Interviewer: What chemical problem does this site pose?

Designer: The target, the Cro protein from Ruthgordonvirinae, presents a largely helical surface where aromatic and other nonpolar side chains lie among arginines and lysine. A binder must cover the oily parts while accommodating the charges. All structures and binding outcomes here are computed, not measured.

Interviewer: The target sequence is: MQHGKPAILRVNQDAVRQGMKRKRIPNFDVLAERLSVSRATIYRTVTGSDTPNPAVLAGLHLWLGIPWTRLLVAEDPNVDTASERLAS

The starting antibody Fv is: VH: QVQLVQSGGEVKKPGASVKVSCKASGYTSTDYYMSWVRQAPGQGLEWMGWITDGGIEANYEQKFQGRVTMTTDTSTGTAYMELRSLTSDDTAVYYCARIPIWIFFGVGDDDGVVWGQGTTVTVSS VL: DIQLTQSPDSLAVSLGERATINCKSSQSLFRSSEQKNKLAWYQQKPGQPPKLLIYWASTRASGVPDRFSGSGSGTDFTLTISSLQAEDVAVYYCQQFYSRSYTFGGGTKVDIK

How do they meet?

Designer: Mostly through the heavy chain, HC, with little from the light chain, LC; each chain is numbered sequentially. HC CDR-H1 meets target Asn27, Phe28 and Arg39, CDR-H2 gathers around target Tyr43, and CDR-H3 lays hydrophobic side chains across the target helix bearing Gln13, Arg17 and Met20.

Interviewer: Could LC Arg31→Tyr with LC Tyr98→Phe weaken the interaction?

Designer: Yes, it likely weakens it greatly. LC Arg31 in CDR-L1 sits near the like-charged target Arg10, and LC Tyr98 in CDR-L3 grazes target Thr81. Removing a repulsion sounds helpful, yet the variant has no reliable placement, and those few contacts do not explain why.

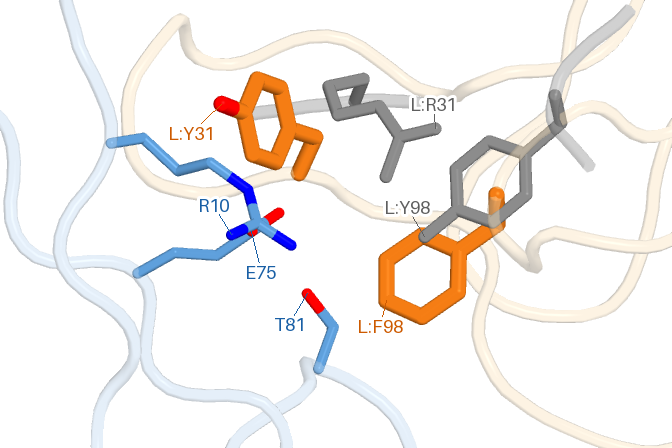
LC Arg31→Tyr and LC Tyr98→Phe near target Arg10, Glu75 and Thr81, with old side chains gray, new ones orange and target residues blue. Here and below, any dashes link polar atoms that lie close in one sampled model; the description keeps to bonds found in a majority of the models.

Interviewer: How does predicted affinity respond to HC Asp53→Glu?

Designer: It falls sharply. HC Asp53 in CDR-H2 only brushes target Arg39, and with glutamate no dependable binding arrangement emerges. The charge is unchanged, so the extra length may be hard to accommodate.

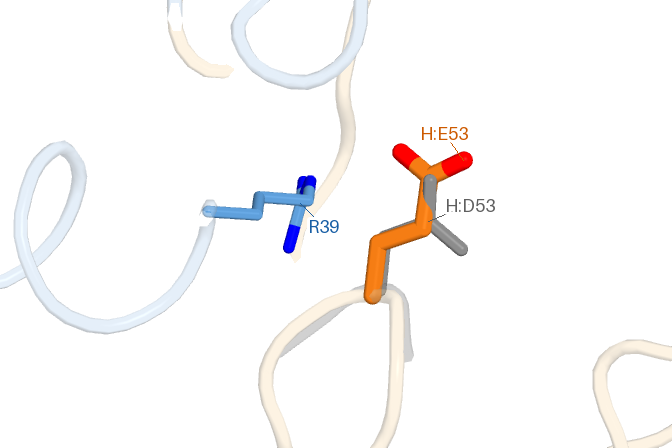
HC Asp53→Glu overlaid on the earlier pose, beside target Arg39.

Interviewer: Which way do HC Asp53→Asn and LC Ser28→Leu shift affinity?

Designer: Neither way; it is likely about unchanged. HC Asn53 makes a backbone hydrogen bond with target Arg39, while LC position 28 has no lasting contact before or after. Size may matter more than charge at HC position 53. The starting design stays.

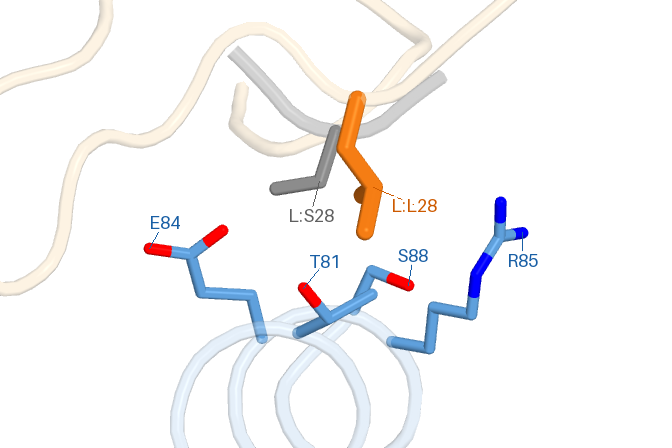
LC Ser28→Leu with target Thr81, Glu84, Arg85 and Ser88.

Interviewer: Could HC Ile101→Gly with HC Gly108→Asp weaken binding?

Designer: Yes, a large loss is predicted. In CDR-H3, HC Ile101 rests against target Phe28 and HC Gly108 skims target Arg17. The variant cannot be placed with confidence. Glycine plausibly strips away nonpolar cover and loosens the loop, though this step cannot separate the changes.

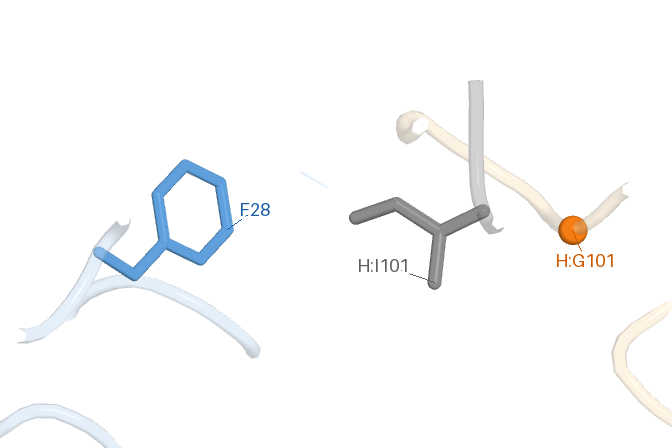
HC Ile101→Gly beside target Phe28.

Interviewer: Describe the predicted effect of HC Phe105→Lys with HC Val107→Leu.

Designer: Predicted affinity falls. HC Phe105 lies against target Gln13 and Thr47, and HC Val107 against target Asp14 and Arg17; the variant's position is uncertain. Trading a flat ring for a positive charge may suit this basic surface poorly, or leucine may crowd it.

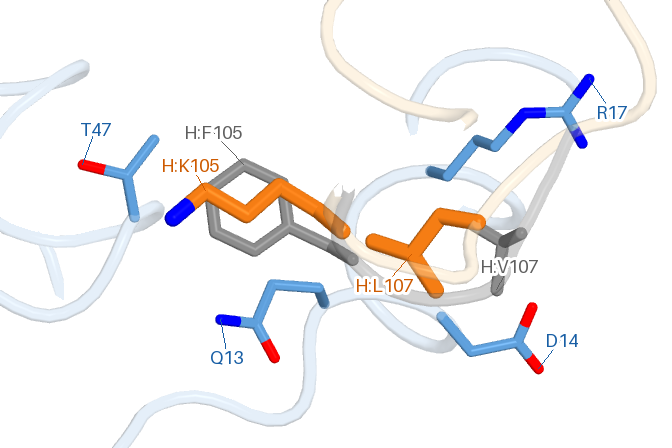
HC Phe105→Lys and HC Val107→Leu overlaid on the earlier pose, with target Gln13, Asp14, Arg17 and Thr47.

Interviewer: Predict the direction for HC Gly108→Glu.

Designer: Upward; affinity likely rises. Like the glycine, HC Glu108 only skims target Arg17, but neighboring HC Val107 gains contact with target Gln13. A negative charge near arginine may help, or replacing glycine may steady the loop. This becomes the best design so far.

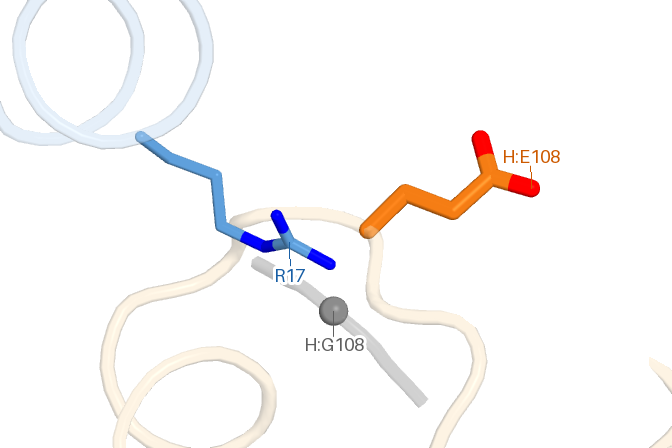
HC Gly108→Glu beside target Arg17.

Interviewer: Could adding HC Phe105→Tyr and LC Tyr98→His weaken the interaction?

Designer: Yes, it is expected to weaken considerably. In the best design so far, HC Phe105 leans on target Thr47 and LC Tyr98 grazes target Ser83. No convincing complex emerges afterward. Both replacements are more polar, which could be costly on burial, but either might be responsible.

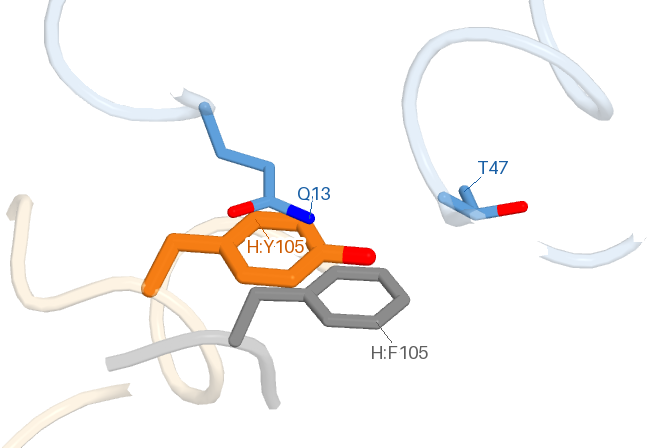
HC Phe105→Tyr overlaid on the earlier pose, with target Gln13 and Thr47.

Interviewer: What happens to predicted affinity with HC Ile56→Asp and HC Ile101→Pro?

Designer: It drops steeply. HC Ile56 covers target Ala40 and Tyr43, and HC Ile101 covers target Phe28. The variant has no trustworthy placement. Aspartate puts charge against a nonpolar patch and proline restricts the backbone, so both could disrupt the fit.

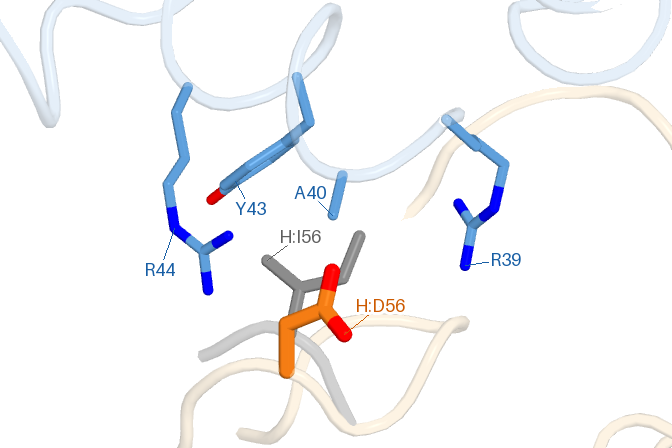
HC Ile56→Asp overlaid on the earlier pose, with target Arg39, Ala40, Tyr43 and Arg44.

Interviewer: Where do HC Asp31→Leu and LC Tyr98→Phe send affinity?

Designer: Downward, and likely by a lot. HC Asp31 nestles against target Asn27 and Phe28, hydrogen-bonding to the latter's backbone, while LC Tyr98 brushes target Ser83. The new arrangement is unresolved. Leucine's side chain cannot hydrogen-bond, a plausible cost, although LC Tyr98→Phe also appears in the earlier unfavorable pair.

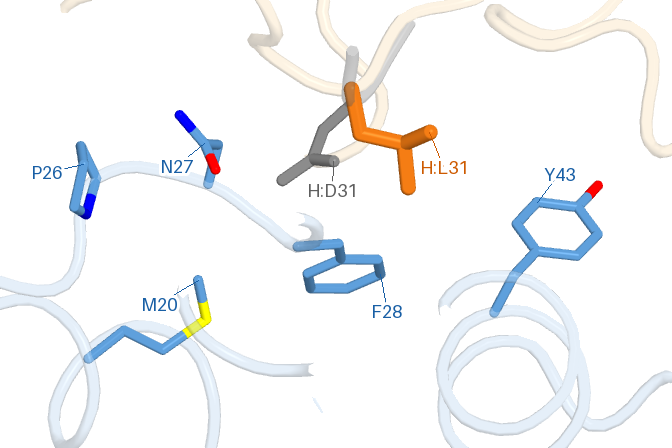
HC Asp31→Leu with target Pro26, Asn27 and Phe28.

Interviewer: Could HC Ala58→Thr weaken binding?

Designer: Yes, it likely does. Neither residue at this CDR-H2 position keeps contact with the target, so the contacts offer no explanation.

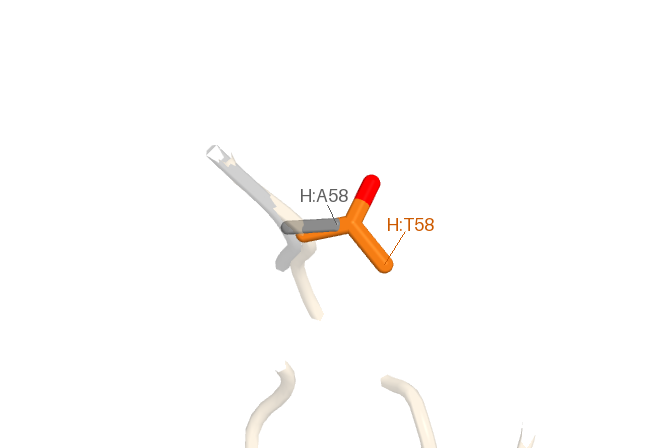
HC Ala58→Thr, with no target residue close enough to draw.

Interviewer: Describe how predicted affinity responds to LC Glu34→Ser.

Designer: Predicted affinity rises. This CDR-L1 position has no persistent target contact with either residue. Elsewhere, HC Asp53 now settles against target Arg39, and HC Glu108 gains a backbone hydrogen bond with target Lys21, so the benefit seems indirect. The serine joins HC Glu108 in the best design so far.

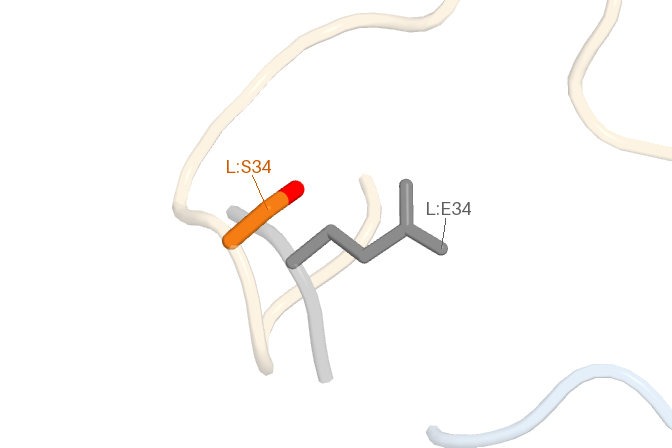
LC Glu34→Ser, with no target residue near enough to show.

Interviewer: Predict the direction for HC Asp31→Thr with LC Arg100→Tyr.

Designer: Downward; affinity likely drops substantially. HC Asp31 here has both its backbone bond to target Phe28 and a salt bridge to target Arg39, whereas LC Arg100 in CDR-L3 has no stable contact. The variant finds no reliable pose. Threonine cannot form that salt bridge, which may contribute.

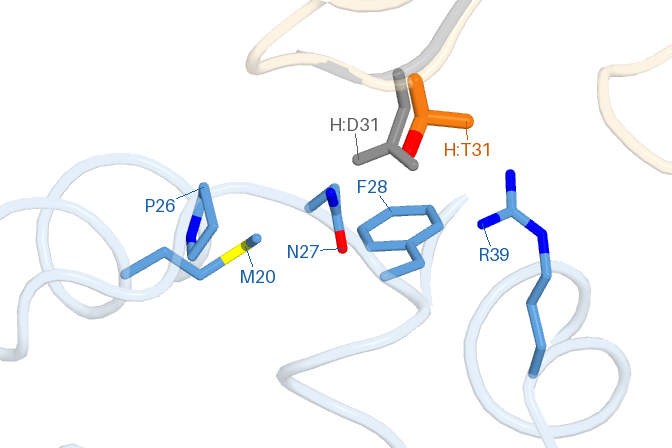
HC Asp31→Thr with target Asn27, Phe28 and Arg39.

Interviewer: Could HC Ile56→Tyr with HC Trp102→Phe weaken the interaction?

Designer: Yes, the predicted weakening is large. HC Tyr56 keeps target Ala40 and hydrogen-bonds to target Arg39, but gives up isoleucine's contacts with target Tyr43 and Arg44. HC Phe102 retains target Arg17, Met20, Phe28 and Val46, losing Gln13. The binder shifts: HC Tyr33 and Ile101 press against target Tyr43, HC Ile101 leaves target Phe28, and both contacts gained with LC Ser34 disappear. The new hydrogen bond apparently cannot offset this rearrangement.

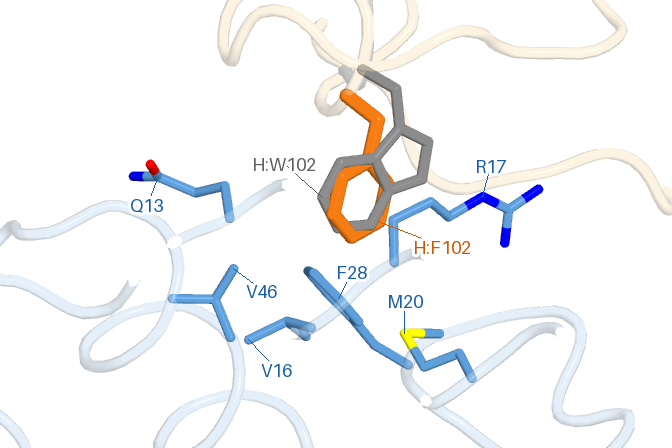
HC Trp102→Phe among target Gln13, Arg17, Met20, Phe28 and Val46.

Interviewer: And what does HC Trp102→Phe alone do to predicted affinity?

Designer: It falls, though less than with the pair. Phenylalanine reaches the same target residues as tryptophan, but the binder again shifts. HC Ile101 gains target Tyr43, while HC Asp53 and Glu108 lose their holds on target Arg39 and Lys21. The larger ring probably seats the loop better, and the comparison suggests HC Tyr56 adds its own penalty.

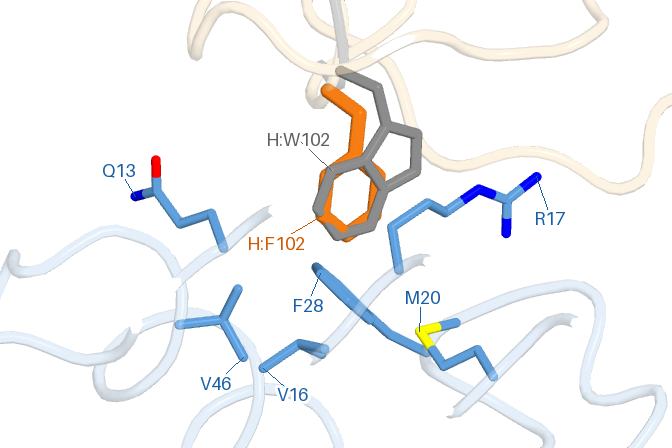
HC Trp102→Phe alone, with target Gln13, Arg17, Met20, Phe28 and Val46.

Interviewer: Which way do HC Asp31→Tyr and LC Arg100→Phe move affinity?

Designer: Downward; a large drop is likely. LC Arg100 has no regular target partner, while HC Asp31 engages target Asn27, Phe28 and Arg39. No credible complex is modelled for the variant. Every replacement of this aspartate removes its charge and fares badly, which suggests it matters, although each comes with an LC change.

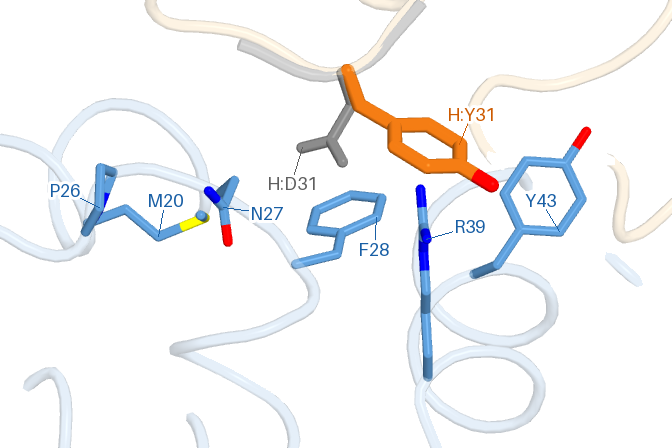
HC Asp31→Tyr with target Asn27, Phe28, Arg39 and Tyr43.

Interviewer: Could HC Glu57→Leu with HC Trp102→Gln weaken binding?

Designer: Yes, it should weaken it severely. HC Glu57 lies against target Tyr43 and hydrogen-bonds to it and to target Ser49, while HC Trp102 covers the patch around target Met20 and Phe28. The variant cannot be positioned reliably. Leucine removes hydrogen-bonding groups and glutamine removes a broad ring, so either could account for the loss.

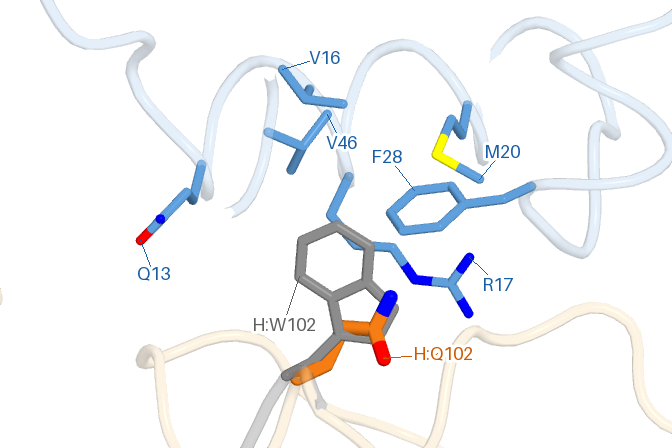
HC Trp102→Gln overlaid on the earlier pose, with target Arg17, Met20, Phe28 and Val46.

Interviewer: Describe the predicted effect of HC Glu57→Asp with HC Phe104→Pro.

Designer: Predicted affinity rises, and both changes are kept. HC Asp57 retains the contact and hydrogen bond with target Tyr43 but loses Ser49. HC Pro104 brushes target Leu86, where phenylalanine has no lasting contact. As the binder shifts, LC Arg100 comes against target Arg85 despite their like charges, HC Asp53 loosens against target Arg39, and HC Trp102 loses target Gln13 and Val46. Proline may preorganize CDR-H3, but the contacts do not clearly explain the gain, and neither change can be credited alone.

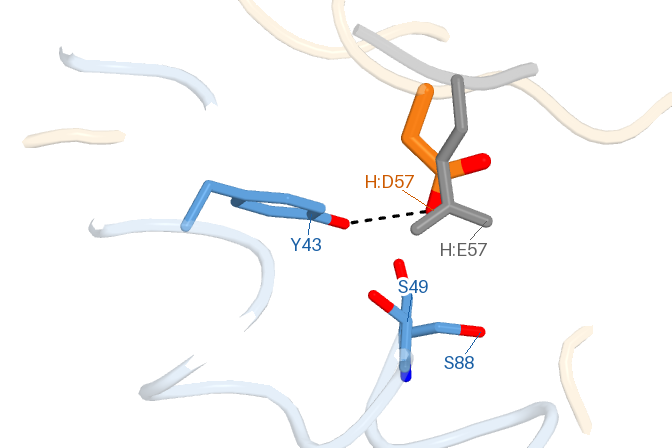
HC Glu57→Asp with target Tyr43, Ser49 and Ser88.

Interviewer: Which design is best overall?

Designer: The one carrying HC Glu57→Asp, HC Phe104→Pro, HC Gly108→Glu and LC Glu34→Ser. It is predicted to bind far better than the starting design, with a confidently modelled interface.

Its sequence is: VH: QVQLVQSGGEVKKPGASVKVSCKASGYTSTDYYMSWVRQAPGQGLEWMGWITDGGIDANYEQKFQGRVTMTTDTSTGTAYMELRSLTSDDTAVYYCARIPIWIPFGVEDDDGVVWGQGTTVTVSS VL: DIQLTQSPDSLAVSLGERATINCKSSQSLFRSSSQKNKLAWYQQKPGQPPKLLIYWASTRASGVPDRFSGSGSGTDFTLTISSLQAEDVAVYYCQQFYSRSYTFGGGTKVDIK

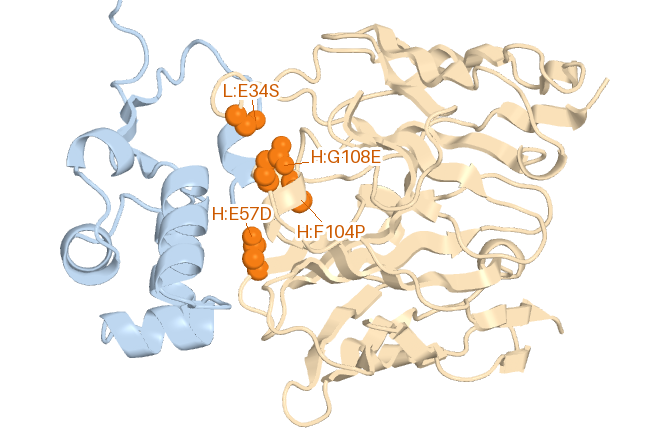
The whole final complex, with the target pale blue, the binder pale orange and the side chains that differ from the start as orange spheres.

Interviewer: What does this target want from a binder?

Designer: The predictions favor a hydrophobic CDR-H3: the large ring of HC Trp102 over target Arg17, Met20 and Phe28, HC Ile101 on target Phe28, HC Phe105 on target Gln13 and Thr47, and HC Val107 along target Gln13, Asp14 and Arg17. Target Tyr43 suits compact neighbors, HC Thr52 and Ile56, with hydrogen bonds from HC Tyr33 and Asp57.

Around that core, they favor acids near the target's positive charges. HC Asp31 pairs with target Arg39 while bonding to the Phe28 backbone, and in the final model HC Asp109, next to Glu108, forms salt bridges with target Arg17 and Lys21. Away from the contacts, they prefer LC Ser34 and HC Ala58.

They argue against shrinking HC Trp102, lengthening HC Asp53 or enlarging HC Ile56. Less certainly, because the evidence comes from paired changes, they discourage removing HC Asp31's charge or making the hydrophobic positions polar.